# Reading a nanobody interface on quinol monooxygenase

An arginine on a strand of quinol monooxygenase from Actinomycetes stands out at this site: three residues in the starting nanobody's third binding loop, CDR3, make backbone hydrogen bonds with it. Every structure and binding effect described here is computed from modelled interfaces, and none is measured.

Target sequence: MATIVSATWIAIEGHEGTVAESLQSLVEATHAEPGNLVYEVYVDDAEPRVFRIFEKYVDDDAFQAHIDSPHFSEYGTLGAIPHLEGRERRTFRAL

Starting nanobody: EVQLQASGGGLVQAGGSLRLSCAASRSISNVLFRGWYRQAPGKQRELVASILGNGRIYYPDSVKGRFAISRDNAENTVYLQMNSLKPEDTAVYYCNTALMYGPVFWGQGTQVTVSS

This is the structural model for those sequences.
Amino acid sequence: MATIVSATWIAIEGHEGTVAESLQSLVEATHAEPGNLVYEVYVDDAEPRVFRIFEKYVDDDAFQAHIDSPHFSEYGTLGAIPHLEGRERRTFRAL
Amino acid sequence: EVQLQASGGGLVQAGGSLRLSCAASRSISNVLFRGWYRQAPGKQRELVASILGNGRIYYPDSVKGRFAISRDNAENTVYLQMNSLKPEDTAVYYCNTALMYGPVFWGQGTQVTVSS
């Protein structure tokens, strides 16, 4: 069963560029994961601090592999997350 | 749900030391990141120390060698030891905790004022 994730990352004021650069690298690396089906990041037109991340993985193990990956550690945990004011995540299943 | 309480700020002379504490309201599992930040008036909030769930520590050059982060998991508390303080270190200091699978929690700030 596919794992579907929607995440919102809100940058600390003035840190938007750092978050965006890290997310661009994370997108590129995540697409190379064998279990990743979708990984797309969008910036809110009206609020440049707000990033929306849409993710789809073949299963829960594939999603866990993404979180455990060296590229998530480098670009997510070290690159972007220290520059976030807030983040949230929701999981879904296909209808 | 998790509340963070930052404390230990105050007025100190240049060259002095302070120790900040960031206590969590309850035990926290699945910690990805715990950090200390500061924000001076008119400035952007900046990271000054962090410790990952696996214990890896980071400092920016502006404080490296002067600040030390540590944690006490039994007390759900993270500390920031600040030595050789300078007037430039004057700011409101904030702590946060990012969960692996969840949100980021922020404490209320504690004021640090370093007089020359």
């Amino acid at each position: 069963m596919a794992t579907i994730v929607s995440a919102t990352w809100i940058a600390i004021e003035g840190h938007e560029g750092t978050v965006a650069e890290s997310l661009q690298s994370l997108v590129e690396a995540t697409h190379a994961e064998p279990g990743n089906l979708v990984y797309e990041v969008y910036v809110d037109d009206a609020e440049p601090r707000v990033f929306r991340i849409f993710e789809k993985y073949v299963d829960d193990d594939a999603f866990q592999a993404h979180i455990d990956s060296p590229h998530f550690s480098e670009y997510g945990t070290l690159g972007a997350i220290p520059h976030l004011e807030g983040r949230e995540r929701r999981t879904f299943r296909a209808l | 749900e998790v509340q963070l309480q930052a404390s230990g700020g105050g007025l100190v002379q240049a060259g002095g030391s302070l120790r900040l504490s960031c206590a969590a309201s309850r035990s926290i599992s699945n910690v990805l990141f715990r950090g200390w930040y500061r924000q001076a008036p008119g400035k952007q909030r900046e990271l000054v120390a962090s410790i990952l769930g696996n214990g890896r520590i980071y400092y920016p050059d502006s404080v490296k060698g002067r600040f030390a982060i540590s944690r006490d998991n039994a007390e759900n508390t993270v500390y920031l030891q600040m030595n050789s303080l300078k007037p430039e270190d004057t700011a409101v200091y904030y702590c946060n905790t990012a969960l692996m699978y969840g949100p980021v929690f922020w404490g209320q700030g504690t004021q640090v004022t370093v007089s020359s």

Numbering runs sequentially along each chain, and all mutations are in the binder. The arginine is target Arg87, and its binder partners are Leu99, Met100 and Gly102. CDR1 and CDR2 meet a helical patch at target Thr77, Leu78 and Ile81, while the framework covers loops around target Ile12 and Pro82. Each candidate is made from, and compared with, the working design, meaning the best so far.

## Leu32Ala and Gly102Tyr

Q: Does the Leu32Ala, Gly102Tyr candidate hold the target more tightly?

A: Seemingly not; its predicted grip loosens greatly. In CDR1, Leu32 rests against target Thr77 and Ile81, whereas the shorter alanine only grazes Thr77. Tyr102 keeps its backbone bond and reaches target Arg89, but binder Val104 loses its packing against target Arg87. Either loss could matter.

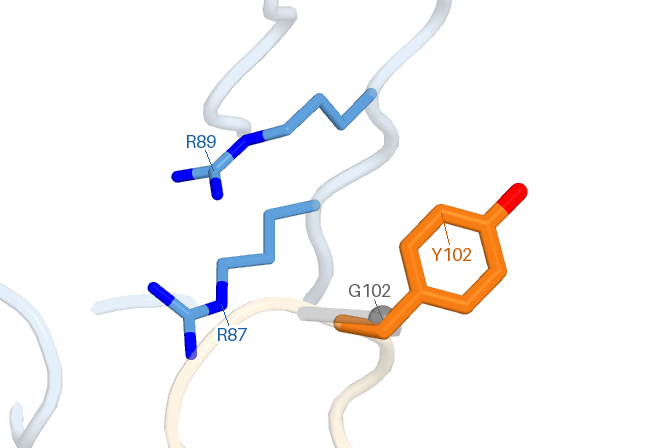
Gly102Tyr beside target Arg87 and Arg89, with the old side chain gray, the new one orange and target residues blue. In every panel, a dashed line is a polar contact in that particular model; the discussion ignores those that don't recur across predictions.

## Ile57Thr and Val104Ile

Q: What happens to binding with Ile57Thr and Val104Ile?

A: Predicted binding increases, and both mutations enter the working design. In CDR3, Ile104 keeps valine's contacts with target Gly86 and Arg87 and adds Leu84, although binder Leu52 loses target Thr77. Position 57 in CDR2 has no lasting contact either way. Isoleucine's extra carbon plausibly improves the fit, but this pair does not separate the effects.

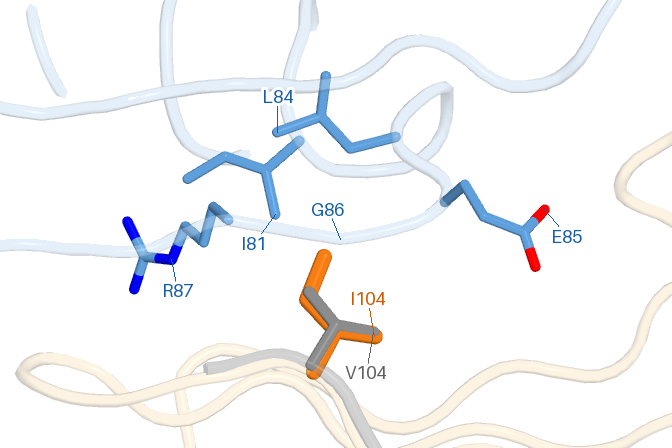
Val104Ile beside target Leu84, Gly86 and Arg87.

## Pro103Leu and Ile104Asn

Q: Which way does affinity move with Pro103Leu and Ile104Asn?

A: Steeply downward, in the prediction. Before mutation, Pro103 brushes target Arg87 and Ile104 lies along the same stretch. The candidate has no reliable placement, so its contacts are unknown. Removing proline may loosen CDR3, and polar asparagine may replace isoleucine's packing poorly.

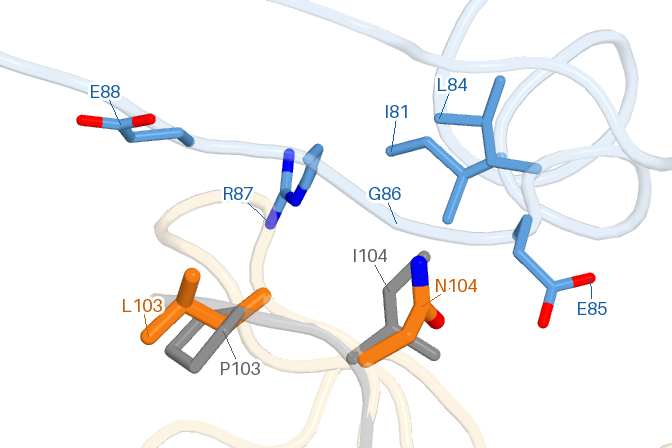
Ile104Asn and Pro103Leu overlaid on the earlier pose, near target Leu84, Gly86 and Arg87.

## Phe33Met and Tyr101Phe

Q: Do Phe33Met and Tyr101Phe strengthen or weaken the complex?

A: Neither, as modelled, so the working design stands. In CDR1, Met33 keeps target Pro82 and adds Ile81. Without tyrosine's hydroxyl, Phe101 loses the hydrogen bond to target Gln64, but meets Phe63 alongside Ile67 and Arg89. Binder Leu47 and Leu52 also gain contacts, so added packing may offset the missing bond.

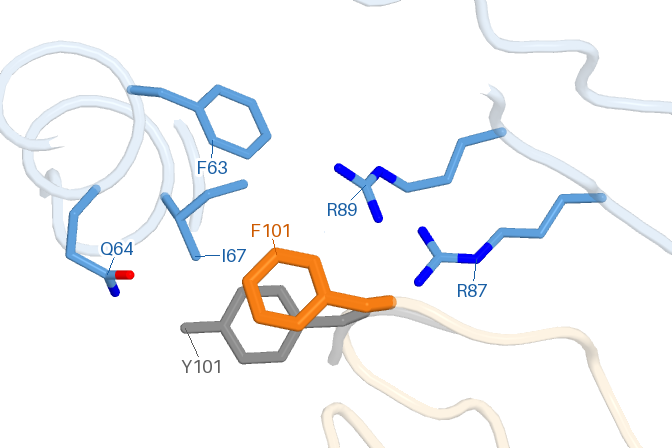
Tyr101Phe among target Phe63, Gln64, Ile67 and Arg89.

## Leu52Tyr, Gly102Arg and Pro103Leu

Q: If built, would a candidate with Leu52Tyr, Gly102Arg and Pro103Leu outbind the working design?

A: Probably not; it is predicted to fall far short. In the working design, Leu52 of CDR2 touches target Leu78, and Gly102 bonds to target Arg87. No trustworthy arrangement emerges afterward. A new positive charge near the target's arginines is one suspect, and the lost proline another.

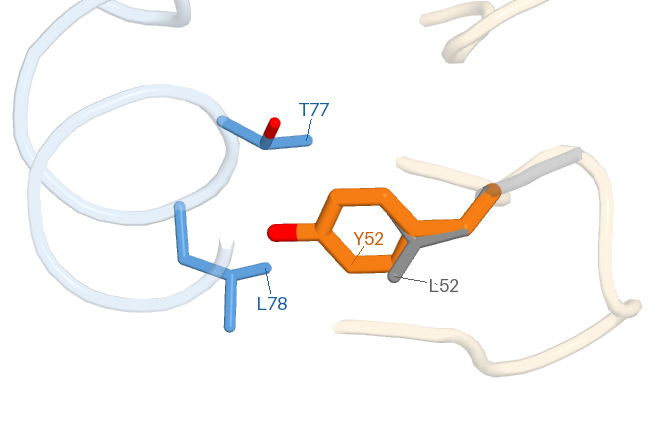
Leu52Tyr overlaid on the earlier pose, beside target Thr77 and Leu78.

## Phe33Ile, Leu99Ile and Gly102Ser

Q: Do Phe33Ile, Leu99Ile and Gly102Ser tighten the hold?

A: Seemingly not; the computed hold is much looser. The placement is too uncertain to tell whether packing against target Pro82 or the backbone bonds to Arg87 survive. Isoleucine branches close to the backbone and serine is less flexible than glycine, so CDR3 may struggle to take its shape.

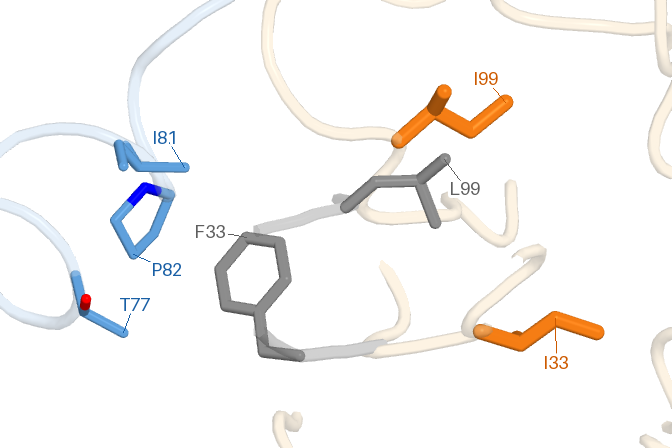
Phe33Ile and Leu99Ile overlaid on the earlier pose, with target Thr77, Ile81 and Pro82.

## Phe33Lys and Tyr101Met

Q: Suppose we introduce Phe33Lys and Tyr101Met. What happens to binding?

A: Predicted binding decreases sharply. Two aromatic rings disappear, one from target Pro82 and one from target Ile67 and Arg89, along with the hydroxyl that bonds to Gln64. With no dependable structure, we can only infer that charged lysine suits this largely nonpolar patch poorly.

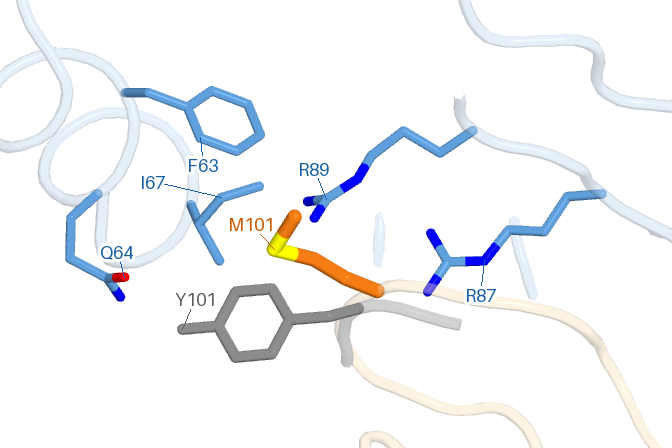
Tyr101Met overlaid on the earlier pose, near target Gln64, Ile67 and Arg89.

## Leu52Phe and Tyr101Asp

Q: Where does affinity go with Leu52Phe and Tyr101Asp?

A: Nowhere much, by prediction, and neither mutation is kept. Phe52 spreads from target Leu78 onto Thr77 and Pro82, and binder Arg56 gains target Leu78. Asp101 trades tyrosine's hydrogen bond and packing for a salt bridge with target Arg89. Quite different chemistry can apparently reach a similar balance.

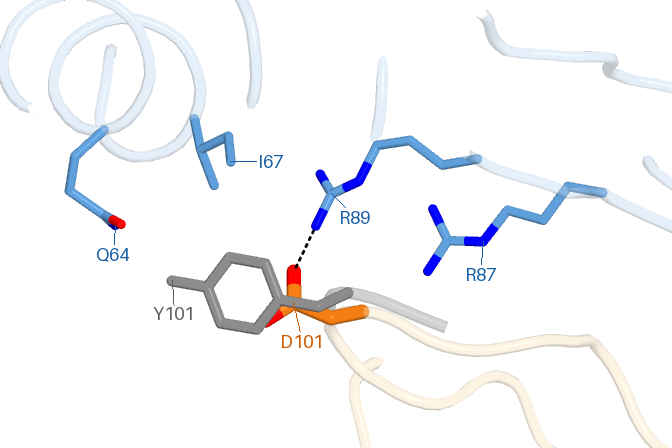
Tyr101Asp with target Gln64, Ile67 and Arg89.

## Phe33Gly, Met100Phe and Gly102Tyr

Q: Is the complex stronger or weaker with Phe33Gly, Met100Phe and Gly102Tyr?

A: Much weaker, as computed, with no clear binding geometry. Gly33 has no side chain to lay against target Pro82. Meanwhile, two positions whose backbones bond to target Arg87 receive bulky rings, which may crowd the loop.

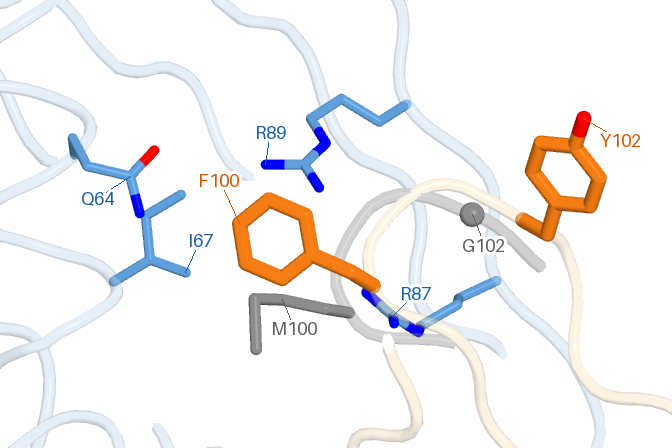
Met100Phe and Gly102Tyr near target Ile67, Arg87 and Arg89.

## Ser29Asp, Leu52Phe and Met100Leu

Q: Would a candidate carrying Ser29Asp, Leu52Phe and Met100Leu beat the working design?

A: Probably not; they are predicted to be about even, and the working design stays. Position 29 in CDR1 makes no stable contact either way, and Leu100 preserves the backbone bond to target Arg87. Phe52 again adds target Thr77 and Pro82, a reminder that broader contact need not improve a design.

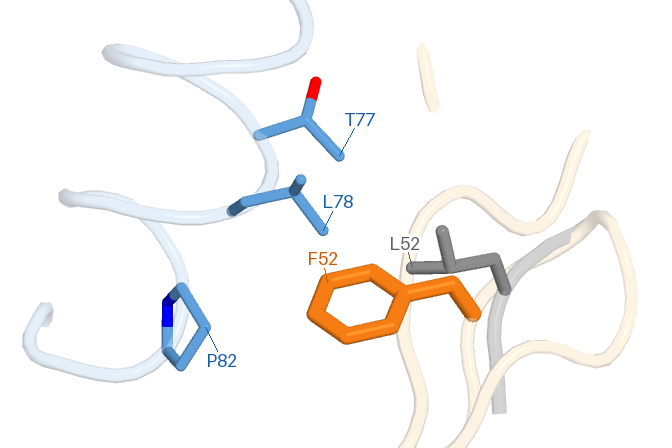
Leu52Phe beside target Thr77, Leu78 and Pro82.

## Phe33Leu, Leu52Glu and Ala98Leu

Q: Does the nanobody grip more tightly with Phe33Leu, Leu52Glu and Ala98Leu?

A: Seemingly not; its modelled grip slackens severely, and its position becomes uncertain. Glu52 brings charge to where leucine meets target Leu78, a likely mismatch. Leu33 removes the ring from target Pro82, and Leu98 adds CDR3 bulk where alanine just reaches target Ile81.

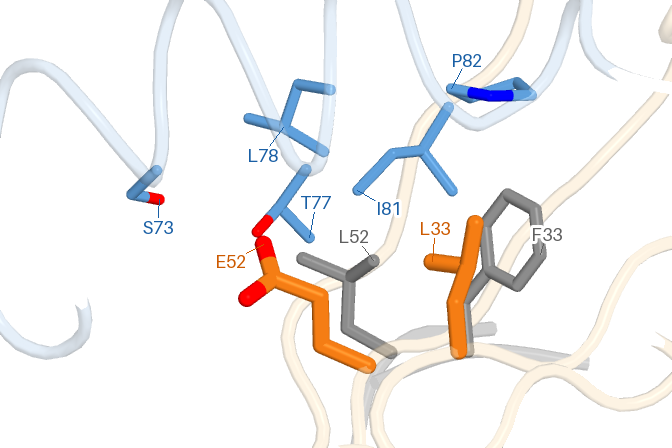
Phe33Leu and Leu52Glu near target Thr77, Leu78, Ile81 and Pro82.

## Phe33Ile, Met100Leu and Ile104Val

Q: How does binding respond to Phe33Ile, Met100Leu and Ile104Val?

A: It is expected to decrease greatly. Ile33 only skims the patch around target Pro82, and Val104 gives up target Leu84. Binder Leu100 and Gly102 both lose their backbone bonds to target Arg87. Modest swaps seem to add up to a poorly seated interface.

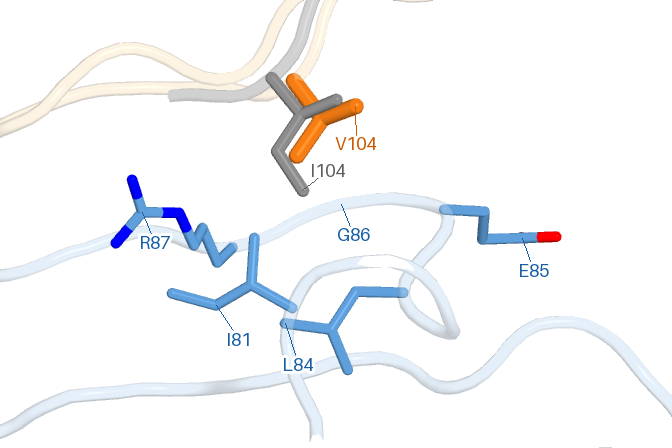
Ile104Val beside target Leu84, Gly86 and Arg87.

## Leu52Trp, Met100Phe and Ile104His

Q: In which direction do Leu52Trp, Met100Phe and Ile104His move affinity?

A: Far downward, by prediction. Locally, Trp52 covers more of the helical patch, Phe100 keeps its backbone bond, and His104 adds hydrogen bonds to target Arg87 and the Leu84 backbone. Elsewhere, binder Tyr101 and Gly102 lose their hydrogen bonds, and framework Tyr37 loses its packing against target Pro82. The larger side chains may displace established contacts.

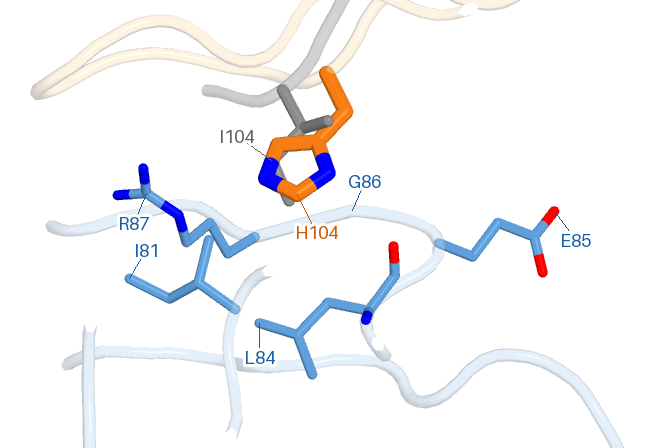
Ile104His along target Leu84, Glu85, Gly86 and Arg87.

## Val31Ile, Leu32Glu and Phe33Ile

Q: Do Val31Ile, Leu32Glu and Phe33Ile strengthen or weaken the complex?

A: They strengthen it, as modelled, and all three join the working design. Glu32 gives up target Ile81 but stays against Thr77, hydrogen-bonds to it and forms a salt bridge with target Arg87. Ile33 shifts from target Pro82 to Thr77, while position 31 still has no settled contact. Binder Leu52 regains target Thr77, and binder Met100 loses its backbone bond. Charge pairing is an attractive explanation, though no candidate isolates it.

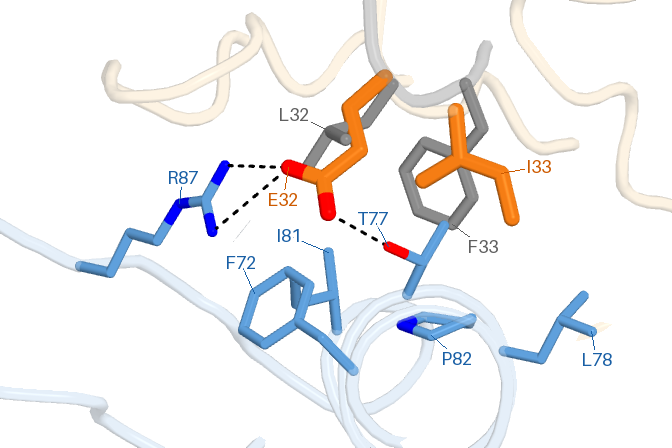
Leu32Glu and Phe33Ile with target Thr77, Ile81, Pro82 and Arg87.

## Glu32Tyr, Ile33Thr and Tyr101Glu

Q: Would Glu32Tyr, Ile33Thr and Tyr101Glu beat this new working design at binding?

A: Probably not; the prediction falls far short. Tyr32 lies against target Phe72, Ile81 and Arg87 but loses glutamate's polar bonds, and Thr33 makes only faint contact. Glu101 leaves target Gln64 and Ile67 for a salt bridge with Arg89. That bridge and binder Met100's restored backbone bond apparently cannot compensate.

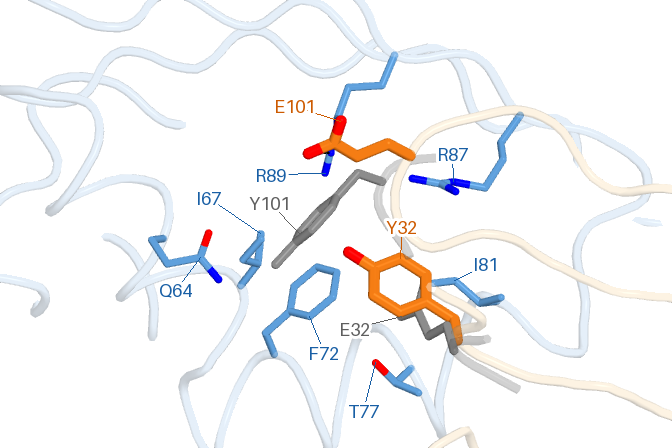
Glu32Tyr and Tyr101Glu with target Phe72, Thr77, Arg87 and Arg89.

## Leu99Phe and Gly102Trp

Q: Does the Leu99Phe, Gly102Trp candidate cling more tightly?

A: Seemingly not; its predicted hold is far weaker. Phe99 retains the backbone bond to target Arg87, whereas Trp102 loses glycine's bond and scarcely reaches that arginine. The loop may be unable to seat so large a residue.

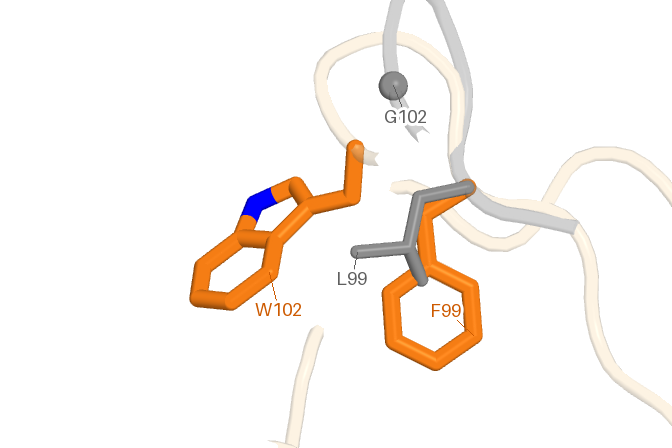
Leu99Phe and Gly102Trp, with no target residue near enough to draw.

## Leu99Met, Tyr101Phe and Gly102Asp

Q: What happens to binding after Leu99Met, Tyr101Phe and Gly102Asp?

A: Computed binding drops steeply. Met99 and Asp102 keep their backbone bonds to target Arg87, while Phe101 exchanges the bond to target Gln64 for packing against Phe63 and Arg89. These contacts do not explain so large a fall; strain from replacing glycine is one possibility.

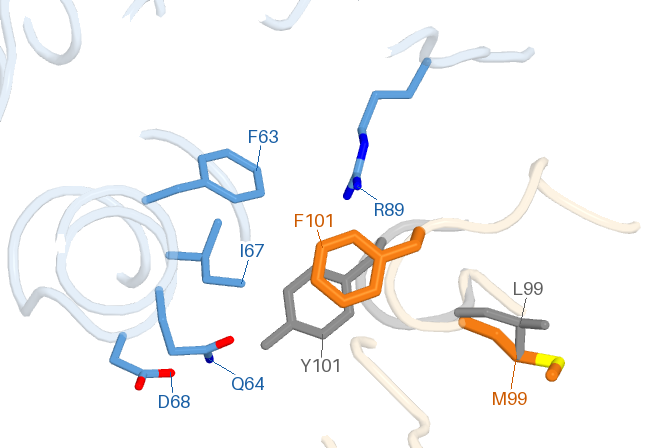
Tyr101Phe and Leu99Met with target Phe63, Gln64, Ile67 and Arg89.

## What this target wants from a binder

The best design carries Val31Ile, Leu32Glu, Phe33Ile, Ile57Thr and Val104Ile, and is predicted to bind far better than the start.

Final nanobody: EVQLQASGGGLVQAGGSLRLSCAASRSISNIEIRGWYRQAPGKQRELVASILGNGRTYYPDSVKGRFAISRDNAENTVYLQMNSLKPEDTAVYYCNTALMYGPIFWGQGTQVTVSS

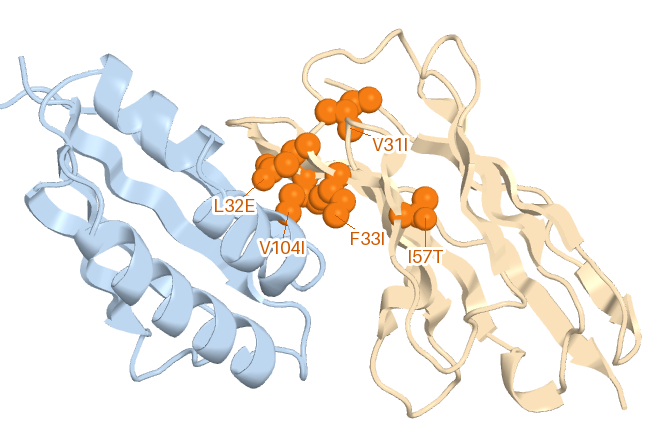
The whole final complex, with the target pale blue, the binder pale orange and side chains that differ from the start as orange spheres.

The predictions favor engaging target Arg87 in several ways: backbone bonds from binder Leu99 and Gly102, a salt bridge from Glu32, and nonpolar packing from Ile104, which also reaches target Leu84. On the helical patch, they favor nonpolar side chains at binder positions 33 and 52, although Ile33 appears in an improvement only alongside Ile31 and Glu32.

Binder Tyr101 joins target Gln64 and Ile67, but phenylalanine and aspartate each appear there in a candidate that comes out even. Framework Tyr37, Gln44, Arg45, Leu47 and Trp106, never varied, supply packing and polar bonds around target Ile12, His15, Pro82 and Glu85.

The predictions disfavor every candidate that replaces binder Gly102 or Pro103, puts a polar residue at 104, or adds charge at 33 or 52. Because those mutations come with others, each warning is an inference. Overall, they favor well-matched side chains that preserve CDR3's shape over extra bulk.